Variants of a minibinder against a glyoxalase-like domain-containing protein

The target was a glyoxalase-like domain-containing protein from Betaproteobacteria.

Target sequence: MSKLRAGTVLYAVDIERVAAFYAGVLDMDIGHAEAHYIVLNTPGYELVIQRVPEQIAATIVVDTPPRPRENTAIKPVFFVASLVNARTVAACLGGLLPDTEWRFGDFTVCDGIDPEGNVVQFRAVAR

Starting binder sequence: RPVTIEDIEKAKSLEEAEALMDEFAEVIKEVAEELGLSEEELASNLKLLRQFVRVTSKLRLAAQ

All structures and binding changes described here were computed predictions, not measurements.

The first variant, Arg60→Val, was predicted to bind far more weakly than the starting design. Arg60, in the binder's third helix, had formed a salt bridge with target Glu16, and with valine the binder could not be placed reliably. A short, uncharged side chain cannot make that bridge, which probably contributed to the loss.

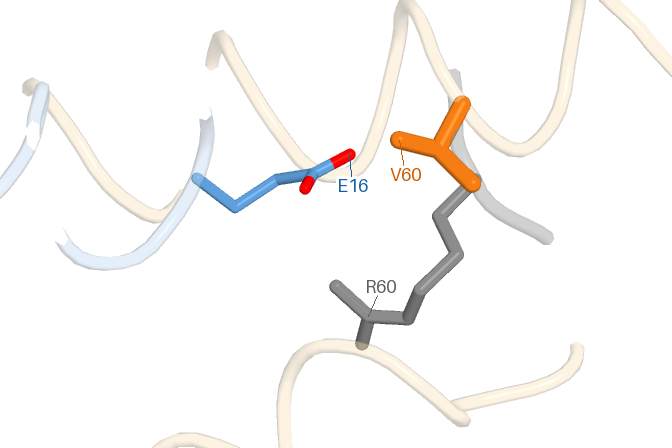
Arg60→Val beside target Glu16, with the old side chain in gray, the new one in orange and the target in blue. In every panel, a dashed line is a polar contact in that particular model; the text counts only contacts that most of the models share.

Introduced into the running best, still the starting design, Ile5→Phe produced a large gain in predicted binding. This first-helix residue had rested against target Ala20 alone, whereas the ring also reached Glu16, Arg17 and Leu93. Binder Thr56 gained packing and a hydrogen bond with target Glu16, while binder Glu9 lost its hydrogen bond to the target's Arg17 backbone and binder Leu49 left Ala20. The broader coverage apparently outweighed those losses, and the edit was carried forward.

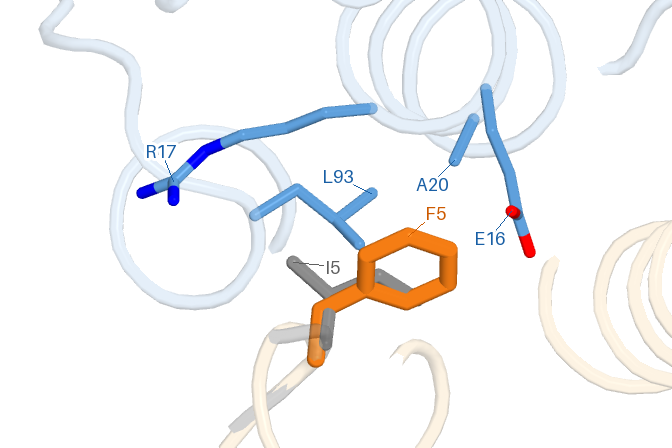
Ile5→Phe with target Glu16, Arg17, Ala20 and Leu93.

Ala32→Ile pushed predicted binding sharply downward. Ala32, in the second helix, had only grazed target Thr88, and the variant had no dependable bound structure. The bulkier side chain may have crowded this spot, though the contacts did not show a cause.

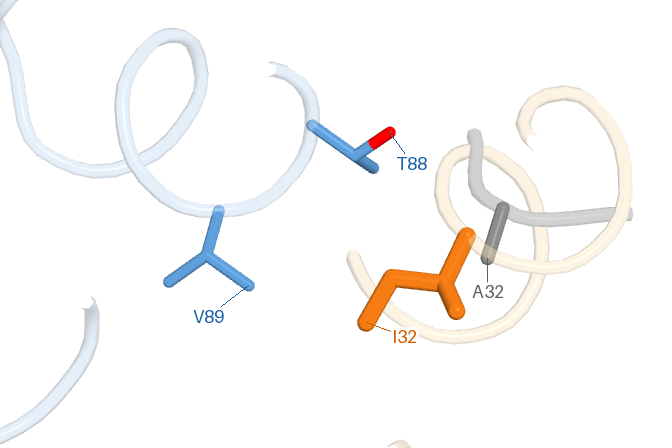
Ala32→Ile, laid onto the earlier design's pose, with target Thr88 and Val89.

Phe52→His was modelled as a far worse binder. From the third helix, Phe52 had lain against target Glu16, Ala19, Ala20, Ala23, Ile30, Ile38 and Leu40. With histidine, the binder's placement became uncertain. The smaller, more polar ring presumably filled this mostly hydrophobic patch poorly.

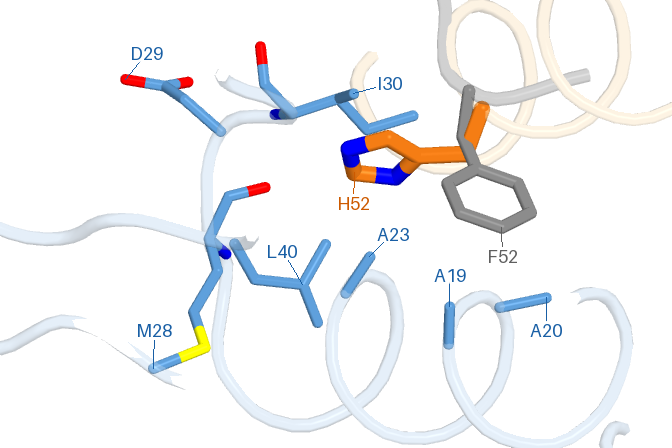
Phe52→His among target residues including Ala19, Ala20, Ala23, Ile30 and Leu40.

Introduced into this binder, Ser57→Tyr was a severe setback for predicted binding. Ser57, in the third helix, had made no lasting contact with the target, and the variant gave no trustworthy complex, so the contacts left this result unexplained.

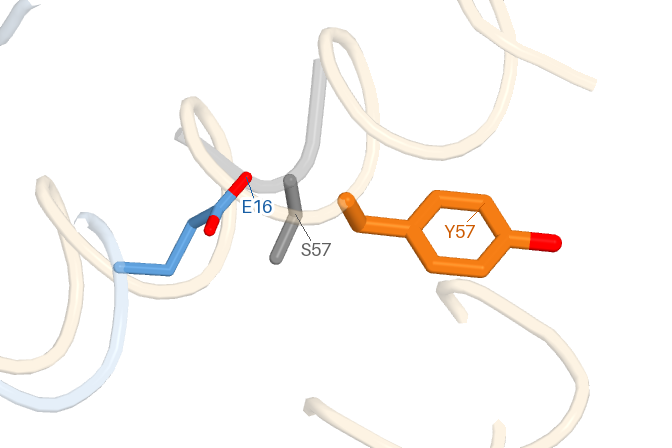
Ser57→Tyr with target Glu16.

Against the running best, Arg60→Met was predicted to be far weaker. The bridge from Arg60 to target Glu16 was again removed, and no clear binding mode emerged. Methionine keeps much of arginine's length yet fared as valine had, suggesting that the positive charge was what mattered.

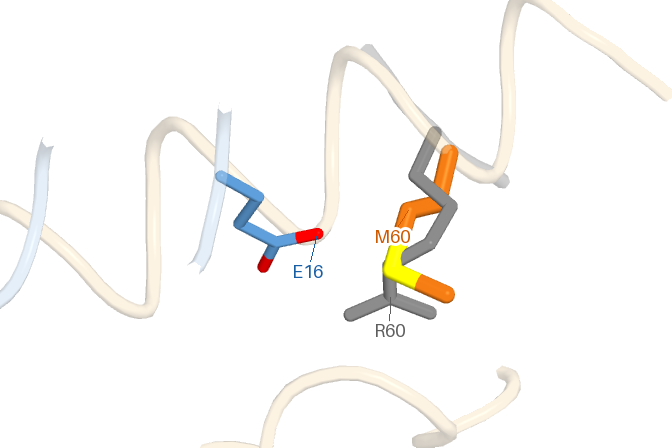
Arg60→Met, laid onto the earlier design's pose, with target Glu16.

Made together in the running best, Phe5→Asp and Phe52→Ile produced a large loss in predicted binding. Both rings had packed around target Glu16 and Ala20, and without them the binder found no reliable position. Aspartate could have repelled Glu16, and isoleucine could have underfilled the hydrophobic patch, but neither effect was isolated.

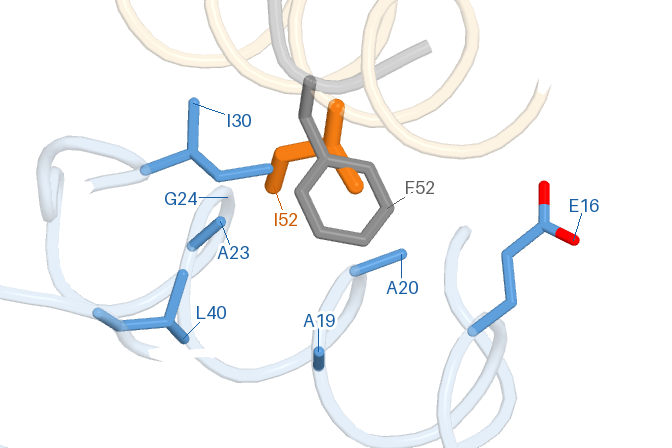
Phe52→Ile, laid onto the earlier design's pose, with target residues including Glu16, Ala20, Ala23, Ile30 and Leu40.

The pair Glu9→Gln and Asn45→Leu drove computed binding steeply downward. Glu9, in the first helix, had sat near the like charges of target Asp14 and Glu16, and Asn45, in the third, had hydrogen bonded to the backbone of target Gly24. The variant's contacts were too uncertain to read. Leucine's side chain cannot make that bond, which may have outweighed any relief of repulsion, although either edit could have been responsible.

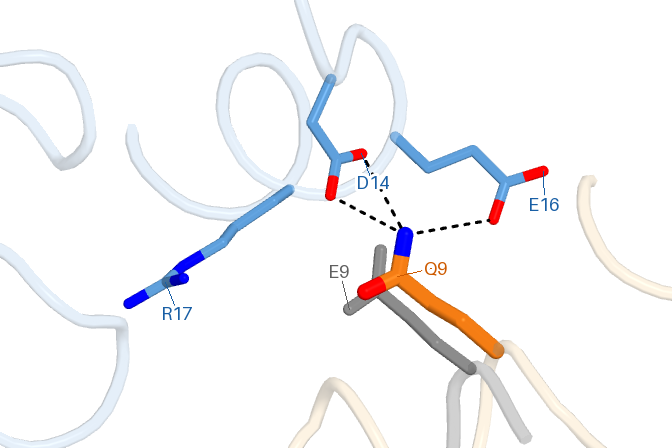
Glu9→Gln with target Asp14, Glu16 and Arg17.

Leu48→Ser came out as a better binder in the prediction. In the third helix, leucine had leaned on target Asp27 and Met28. Serine gave up Met28 but stayed against Asp27 and hydrogen bonded to it, while binder Asn45 gained a hydrogen bond to the backbone of target Val25. A polar group seemed to suit the acidic neighbour better than a hydrocarbon did. This variant became the running best.

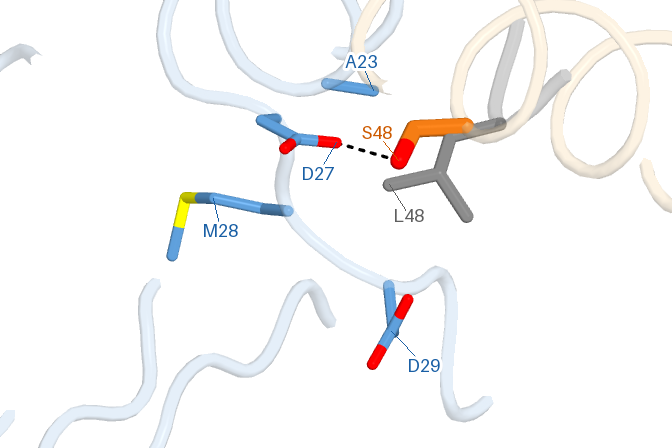
Leu48→Ser with target Ala23, Asp27, Met28 and Asp29.

In this binder, Glu9→His was a setback for predicted binding. Histidine removed the like charge near target Asp14 and Glu16, kept the packing against Glu16 and added a hydrogen bond to it. Those local changes looked favorable and did not explain the result. Binder Asn45 did lose its bond to the target's Val25 backbone, which may have contributed, and Glu9 was retained.

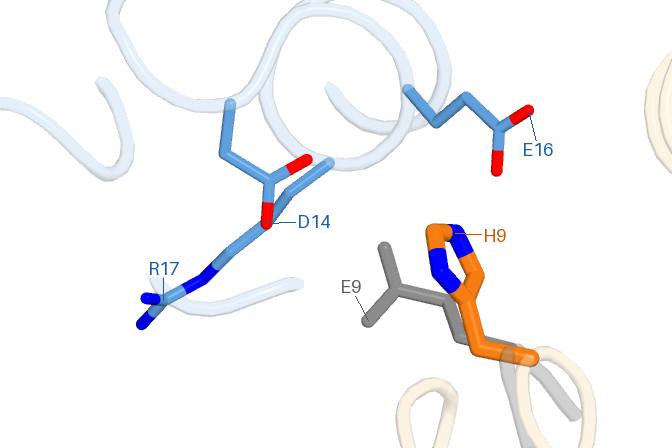
Glu9→His with target Asp14, Glu16 and Arg17.

Compared with the running best, Leu37→Ala with Gln51→Lys was predicted to be stronger. In the loop before the third helix, Leu37 had touched target Val84 and Asn85, and alanine kept only Val84. Within that helix, Gln51 had just brushed target Ile30, whereas lysine packed against it and formed a salt bridge with target Asp29. The new charge pair was a plausible source of the gain, but neither edit was tested alone. Both were carried forward.

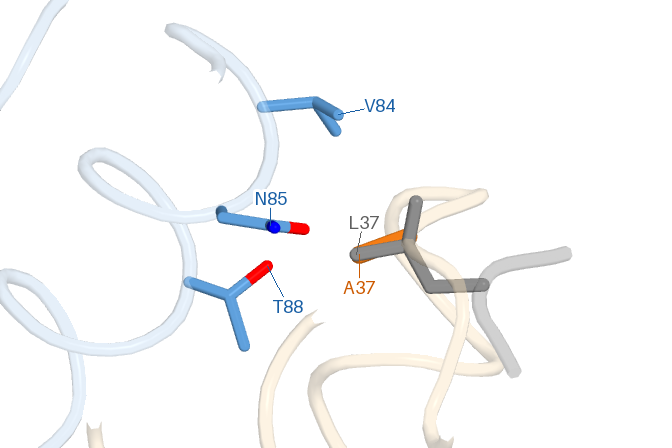
Leu37→Ala with target Val84, Asn85 and Thr88.

Introduced into the running best, Phe52→Tyr produced essentially no net change in predicted binding. Tyrosine kept the ring's packing partners and added hydrogen bonds to the backbone of target Glu16 and Ala20. However, binder Phe5 and Thr56 both lost their contacts with Glu16, so gains and losses may have cancelled. Phe52 stayed.

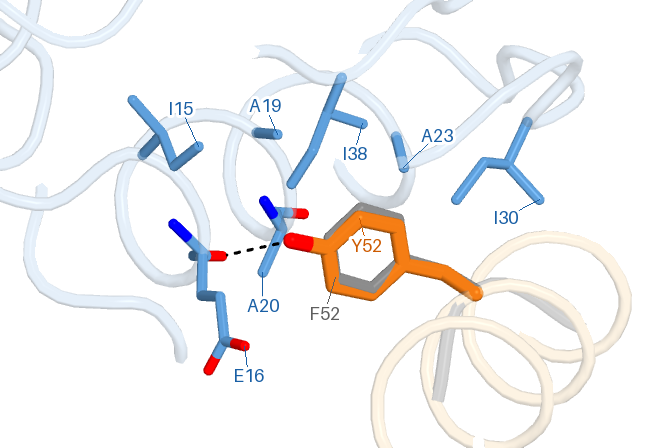
Phe52→Tyr among target residues including Glu16, Ala19, Ala20, Ala23, Ile30 and Ile38.

Phe5→Gln with Ser48→Lys left modelled binding basically where it was. Glutamine traded the ring's packing against target Glu16, Ala20 and Leu93 for a hydrogen bond to the Glu16 backbone. Where serine had met only target Asp27, lysine formed a salt bridge with it, bonded to its backbone and lay along Asp27, Met28 and Asp29. Binder Asn45 and Lys51 also gained hydrogen bonds with target Asp27 and Ile30, respectively. Gains around position 48 may have offset a loss at position 5, and neither edit was kept.

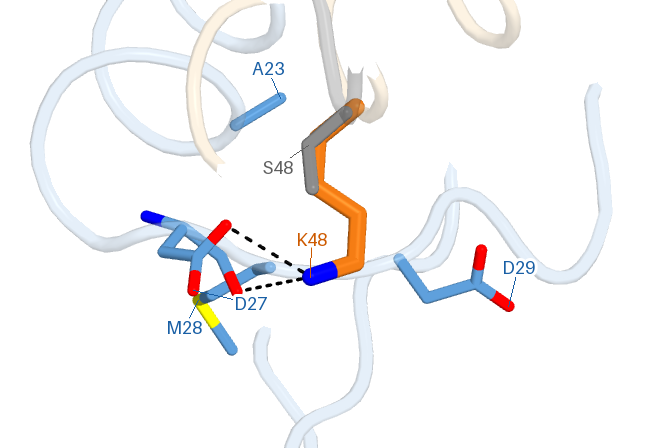
Ser48→Lys with target Ala23, Asp27, Met28 and Asp29.

Placed in this binder, Phe5→Tyr was a neutral change for predicted binding. The ring still met target Glu16, Ala20 and Leu93, and it added a hydrogen bond to Glu16. That bond perhaps did little more than replace bonds to water. The running best kept Phe5.

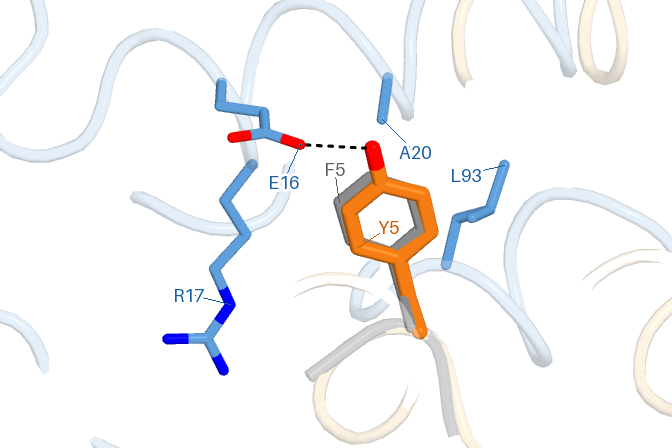
Phe5→Tyr with target Glu16, Arg17, Ala20 and Leu93.

Set against the running best, Ala32→Glu was computed to be weaker. Like alanine, glutamate scarcely reached target Thr88. Elsewhere, binder Glu9 gained a salt bridge with target Arg17, and binder Phe5 came away from target Glu16. The local contacts offered no explanation, but this result and the earlier isoleucine suggested a preference for a small residue.

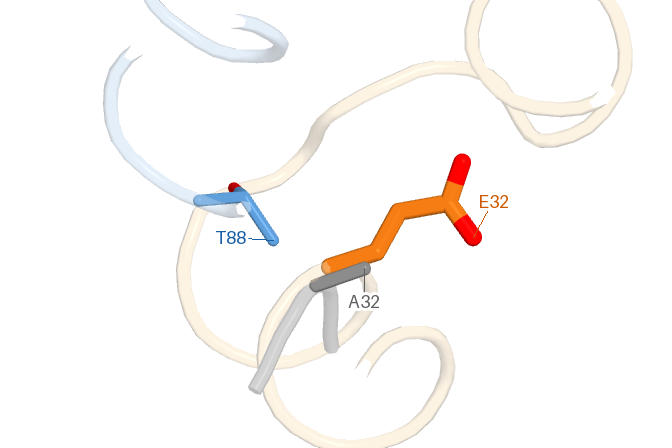
Ala32→Glu with target Thr88.

Introduced into the running best, Ile28→Phe produced a loss in predicted binding. Ile28, in the second helix, had rested on target Cys92. Phenylalanine also reached target Val89 and Leu93, and binder Asn45 gained contact with Val89. The added contacts did not account for the loss, though the larger ring may have strained the fit between the helices.

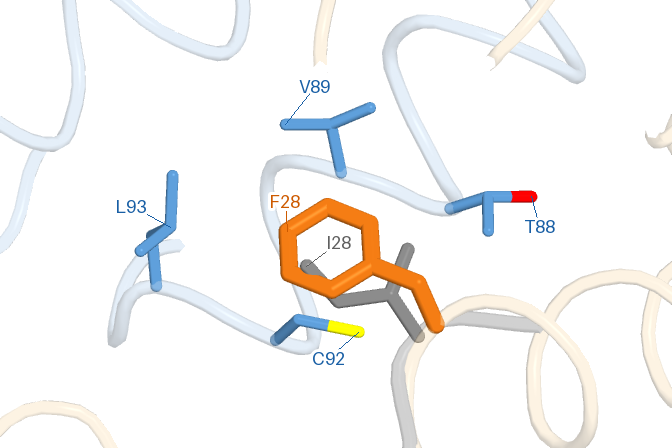
Ile28→Phe with target Thr88, Val89, Cys92 and Leu93.

The best design overall carried Ile5→Phe, Leu37→Ala, Leu48→Ser and Gln51→Lys. It was predicted to bind far better than the start, with a confidently modelled interface.

Final binder sequence: RPVTFEDIEKAKSLEEAEALMDEFAEVIKEVAEELGASEEELASNLKSLRKFVRVTSKLRLAAQ

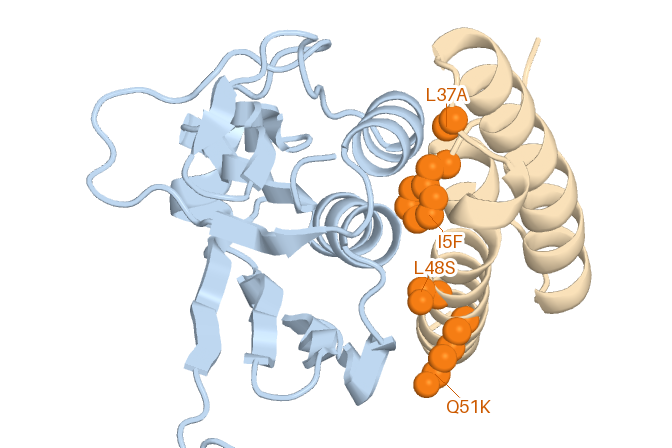
The whole final complex, with the target in pale blue, the binder in pale orange and the side chains that differ from the start as orange spheres.

Against this target, the predictions favored large aromatic rings at binder positions 5 and 52, the first spanning target Glu16, Ala20 and Leu93 and the second covering the patch around Ala19, Ala23, Ile30, Ile38 and Leu40. Phenylalanine and tyrosine served about equally at both. They also favored polar or positive partners for the target's acids: Arg60 and Thr56 for Glu16, and serine or possibly lysine at position 48 for Asp27. Lys51 paired with target Asp29, though it was tested only alongside Ala37. Binder Asn45 held the target backbone, while binder Phe24, Ile28, Val31 and Leu35 formed a hydrophobic face against target Thr88, Cys92 and Leu93.

The predictions disfavored uncharged replacements for binder Arg60, histidine at positions 9 or 52, and the larger side chains tried at positions 28, 32 and 57. They also went against Asp5 combined with Ile52, and Gln9 combined with Leu45. Extra contacts alone did not ensure better predicted binding.